Reading a nanobody interface on CutA

The target is the divalent-cation tolerance protein CutA from an unclassified Polynucleobacter.

Target sequence: MSKICLLITTFPSAEEAQVFGKLVVGNHLAACIQIQAPCTSIYQWEGVLETTQEYPVHIKTASSNKEALKKFIREHHSYEVPEIVCIDVDDVDTTYAEWVVNQTNKENKK

The binder is a nanobody (VHH), with this starting sequence: EVQLVESGGGVVQPGGSLRLSCVASRILVSDNAMAWYRQTPGNQRDWLATIFPDGEIYYADSVKGRFTVSRDNAKNTVYLQMNSLRPEDTALYYCRDDYDGYWGQGTLVTVSS

The site on CutA comprises helical residues E15, E16, Q18, V19, K22, L23, N27, F72, E75 and H76, with loop residues L29, S78, Y79 and E80. Numbering runs sequentially along each chain rather than following an antibody scheme. All structures and binding outcomes here are computed, with no affinity measurements behind them. Every substitution is in the binder, and each trial is compared with the baseline, the best design so far.

Trial 1. In CDR2, binder F52 rests on target V19, K22 and L23, Y58 lies against E15, V19 and K22, and Y59 grazes E15. In CDR3, Y99 meets target L23, G26 and N27, with a backbone hydrogen bond to N27. Is binding gained or reduced with F52L+Y58R+Y59R+Y99L?

Prediction: Greatly reduced. No reliable pose emerges. Removing several aromatic rings while adding positive charge near target K22 may be too much, but no single substitution can be blamed.

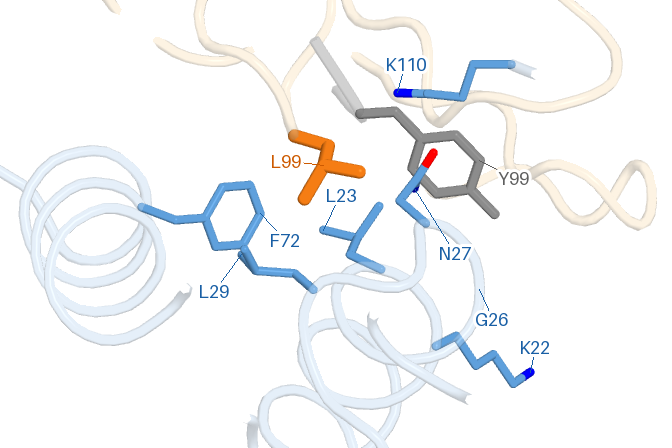
Y99L near target L23, G26 and N27, with the old side chain gray, the new one orange and target residues blue. Only one of the repeated predictions is pictured each time, with dashes for its possible hydrogen bonds; some don't hold up in repeat predictions, and the text doesn't count them.

Trial 2. Binder Y58 lies against target E15, V19 and K22. Say whether Y58F raises binding.

Prediction: It doesn't; binding is about flat. F58 keeps V19 and K22 and touches Q18 in place of E15, suggesting that the hydroxyl is dispensable. The baseline keeps Y58.

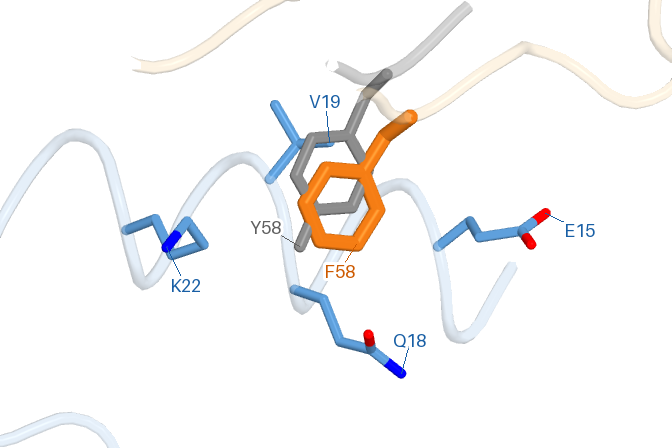
Y58F with target E15, Q18, V19 and K22.

Trial 3. Binder F52 covers target V19, K22 and L23. Does F52W improve binding, or is it a liability?

Prediction: It's a severe liability. The complex cannot be modelled with confidence. Tryptophan is also aromatic, but its larger ring system probably does not fit this space.

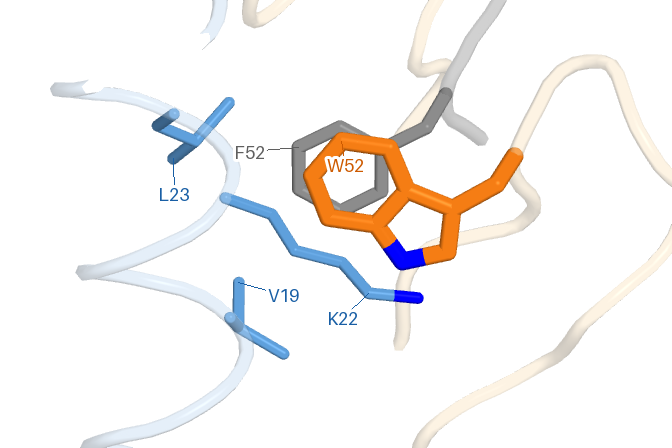
F52W with target V19, K22 and L23.

Trial 4. Binder R96, in CDR3, leans on target H76 and hydrogen-bonds to it. Does R96H make this nanobody a weaker binder of CutA?

Prediction: No, binding is essentially unchanged. The shorter histidine hardly reaches H76, so the arginine's contact seems to contribute little. R96 stays in the baseline.

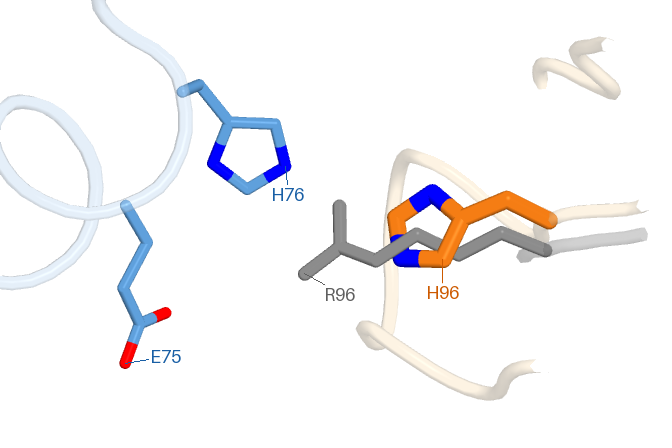
R96H with target E75 and H76.

Trial 5. Binder L28, in CDR1, has no steady target contact. E56 forms a salt bridge with target K22, Y59 grazes E15, and R96 bonds to H76. Is L28Q+E56W+Y59V+R96T likely to strengthen binding?

Prediction: No, it probably weakens it. W56 spreads over target E15, Q18, V19 and K22, while Q28, V59 and T96 make no lasting contact. The pose shifts: binder Y99 gains a hydrogen bond to the K22 backbone, but W47 leaves V19 and Y58 leaves K22. The new packing may not repay these losses and the missing salt bridge.

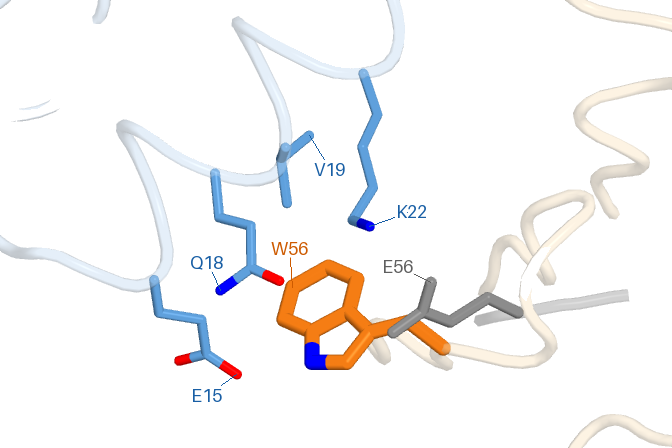
E56W with target E15, Q18, V19 and K22.

Trial 6. Binder E56 pairs with target K22, and D100 with K109. Y58 lies against target E15, V19 and K22, and Y59 grazes E15. Is binding gained or reduced with E56R+Y58F+Y59V+D100T?

Prediction: Sharply reduced, with no dependable pose. Y58F is neutral alone, so suspicion falls on the others. Both acidic partners are gone, and R56 could repel target K22.

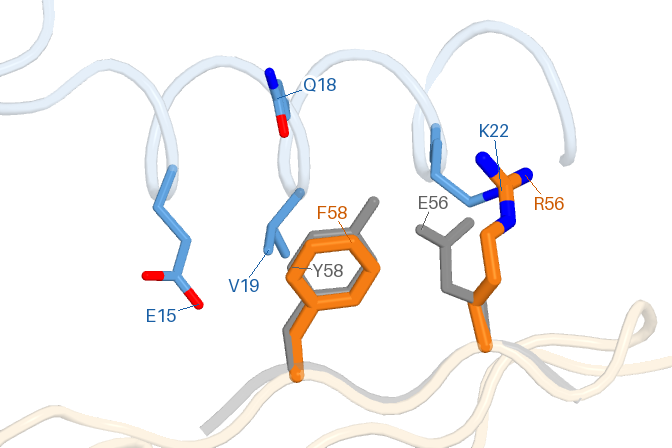
Y58F and E56R laid onto the baseline pose, with target E15, Q18, V19 and K22.

Trial 7. Binder D31, in CDR1, brushes target K110, and E56 pairs with K22. Y58 meets target E15, V19 and K22, while Y99 meets L23, G26 and N27. Say whether D31E+E56D+Y58F+Y99L raises binding.

Prediction: It does, and this design becomes the baseline. D56 keeps the salt bridge and also packs against target K22. F58 covers Q18, V19 and K22, L99 meets N27 and F72, and E31 has no steady partner. In the binder's framework, Q44 now rests on target Y79 and hydrogen-bonds to the E80 backbone, while W47 reaches E15. The nanobody may sit more snugly, though the credit belongs to the whole set.

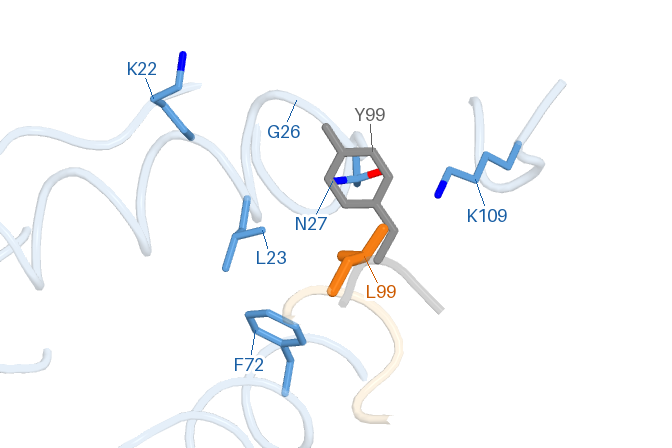
Y99L with target L23, N27 and F72.

Trial 8. Binder D54, in CDR2, forms a salt bridge with target K22. F58 covers target Q18, V19 and K22, Y59 grazes E15, and D98 touches L23. Does D54F+F58W+Y59N+D98N improve binding, or is it a liability?

Prediction: It's a major liability. No convincing pose is found. Losing an acid beside target K22 and crowding that area with larger rings are both plausible causes.

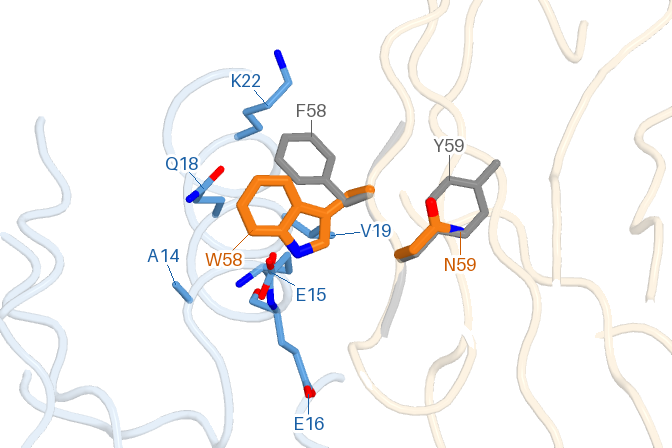
F58W and Y59N laid onto the baseline pose, with target E15, Q18, V19 and K22.

Trial 9. Binder D56 lies against target K22 and pairs with its charge. Does D56G make this nanobody a weaker binder?

Prediction: Yes, weaker. Glycine has no side chain and holds no steady contact. Since this substitution is made alone, it suggests that the acid's interaction with K22 is useful.

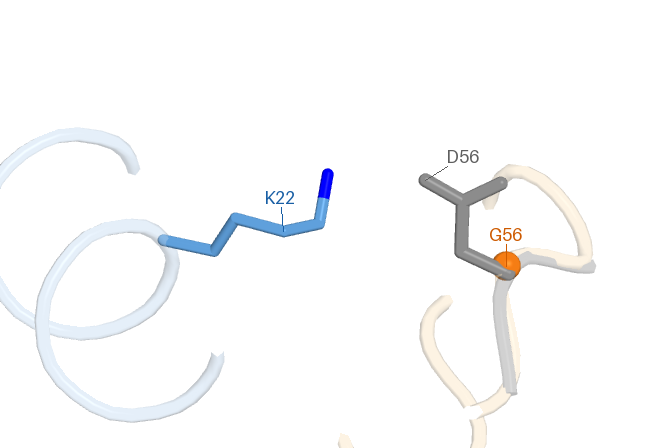
D56G with target K22.

Trial 10. Binder D54 is the other salt-bridge partner of target K22. Is D54K likely to strengthen binding?

Prediction: No, it probably weakens it greatly. The model no longer places the nanobody with confidence. An attraction has likely become a repulsion between lysines.

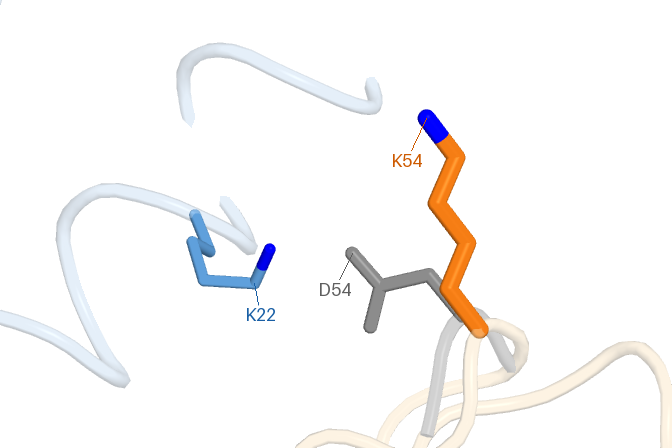
D54K laid onto the baseline pose, with target K22.

Trial 11. Binder A33, in CDR1, only just reaches target L23. Is binding gained or reduced with A33Q?

Prediction: Greatly reduced. Q33 does pack against L23, but binder F52 loses that residue and D54 loses its salt bridge with target K22. The longer side chain appears to win its contact by displacing more valuable ones.

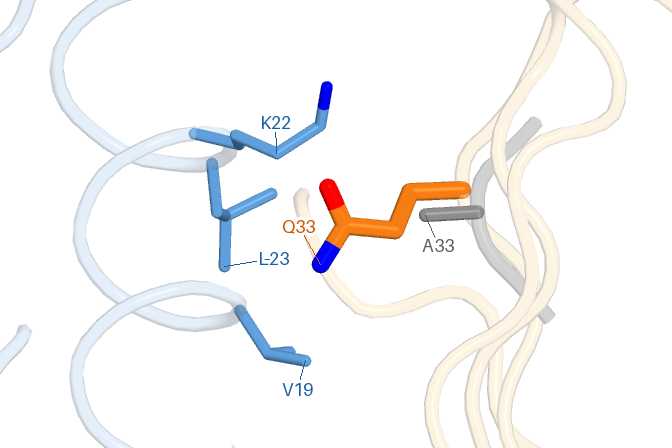
A33Q with target V19, K22 and L23.

Trial 12. Binder E31 has no steady partner, D54 pairs with target K22, D98 touches L23, and L99 meets N27 and F72. Say whether E31D+D54Y+D98F+L99W raises binding.

Prediction: It doesn't; it lowers it steeply, leaving no trustworthy pose. The acid at 54 is removed again, and the bulky rings may overfill the interface. These effects cannot be separated.

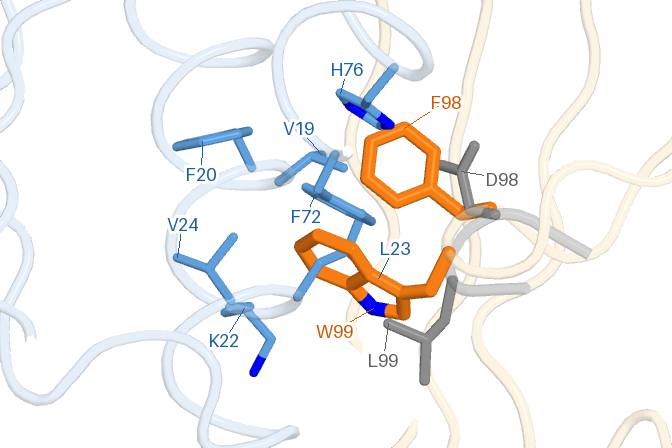
L99W and D98F laid onto the baseline pose, with target V19, L23, F72 and H76.

Trial 13. Binder T50, F52 and F58 all rest on target V19. F52 also meets K22 and L23, F58 meets Q18 and K22, and R96 skims target E75 and H76. Does T50F+F52W+F58L+R96L improve binding, or is it a liability?

Prediction: It's a serious liability. No pose is modelled reliably. F52W is highly unfavorable alone and could account for this, so little is learned about its companions.

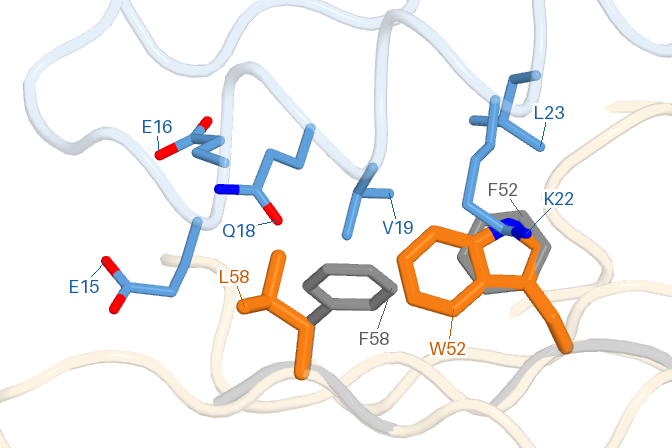
F58L and F52W laid onto the baseline pose, with target Q18, V19, K22 and L23.

Trial 14. Binder F52 sits against target V19, K22 and L23. Does F52A make this nanobody a weaker binder?

Prediction: Yes, far weaker, and the pose becomes uncertain. Alanine presumably leaves this surface uncovered. With tryptophan also disfavored, the position seems to need a side chain of closely matched size and shape.

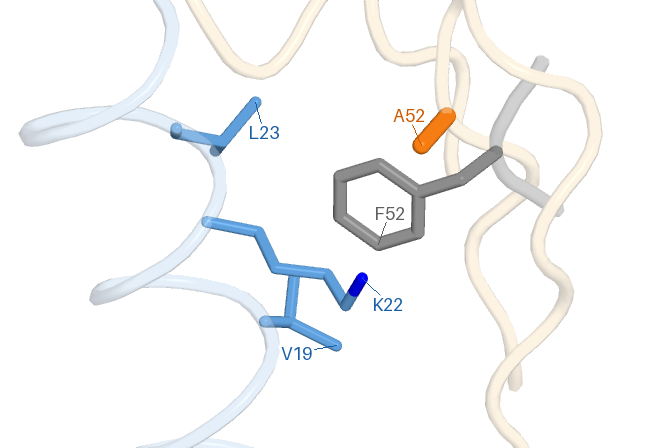
F52A with target V19, K22 and L23.

Trial 15. Binder D54 pairs with target K22, F58 covers Q18, V19 and K22, Y59 grazes E15, and L99 meets N27 and F72. Is D54G+F58L+Y59I+L99I likely to strengthen binding?

Prediction: No, it probably weakens it greatly. L58 and I59 keep the same partners, and I99 even adds target L23, but G54 has no lasting contact. The missing salt bridge is the likeliest cause, although it is not isolated here.

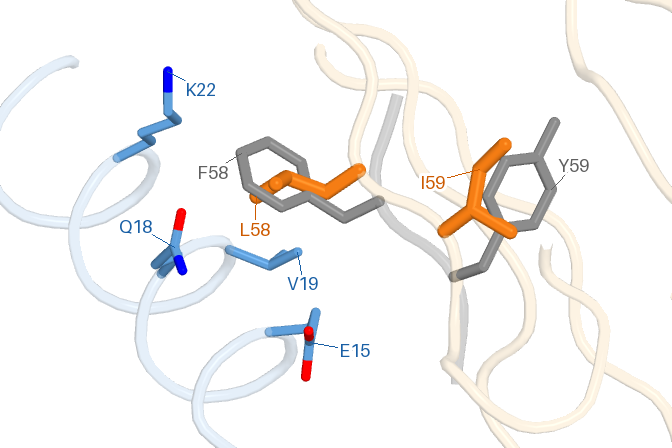
F58L and Y59I with target E15, Q18, V19 and K22.

Trial 16. Binder D98, in CDR3, touches target L23. Is binding gained or reduced with D98L?

Prediction: Gained, and the substitution joins the baseline. L98 packs against L23, and binder L99 now reaches it too. A nonpolar side chain probably suits this leucine better than a carboxylate, which is costly to shield from water.

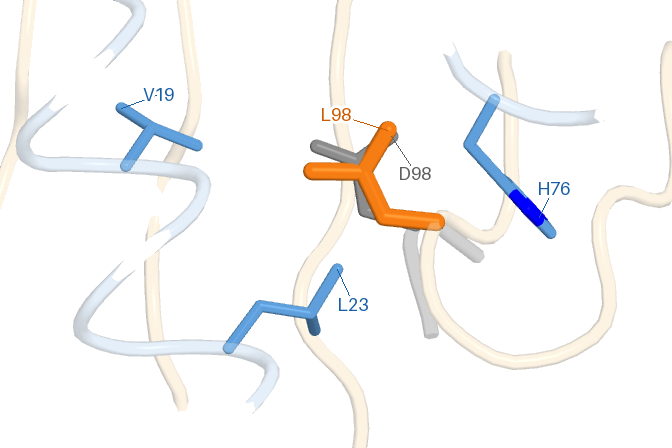
D98L with target V19, L23 and H76.

The best design overall carries D31E+E56D+Y58F+D98L+Y99L. It is predicted to bind far better than the starting nanobody, and its interface is modelled with confidence.

Final sequence: EVQLVESGGGVVQPGGSLRLSCVASRILVSENAMAWYRQTPGNQRDWLATIFPDGDIFYADSVKGRFTVSRDNAKNTVYLQMNSLRPEDTALYYCRDLLDGYWGQGTLVTVSS

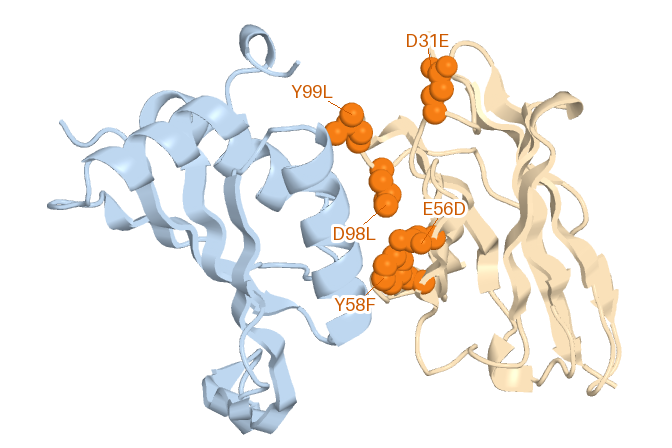
The whole final complex, with the target pale blue, the binder pale orange and side chains that differ from the start as orange spheres.

The predictions favor a binder that covers target V19 and L23 with well-fitted nonpolar side chains and offers acids to target K22. That means phenylalanine at binder position 52, aspartate at 54, and aspartate or glutamate at 56. Tyrosine and phenylalanine serve about equally at 58, and a small residue at 33 appears to leave room for these CDR2 contacts.

In CDR3, the models favor leucine at 98 against target L23. Leucine at 99 adds packing on L23, N27 and F72, though it is never tested alone, and position 96 accepts arginine or histidine. Binder W47 and T50 on target V19, K64 paired with E15, and Q44 against Y79 and E80 complete the modelled interface.

The changes the predictions disfavor are removing or reversing the negative charge beside target K22, enlarging or shrinking binder F52, and adding bulk that gains a contact at the expense of its neighbors.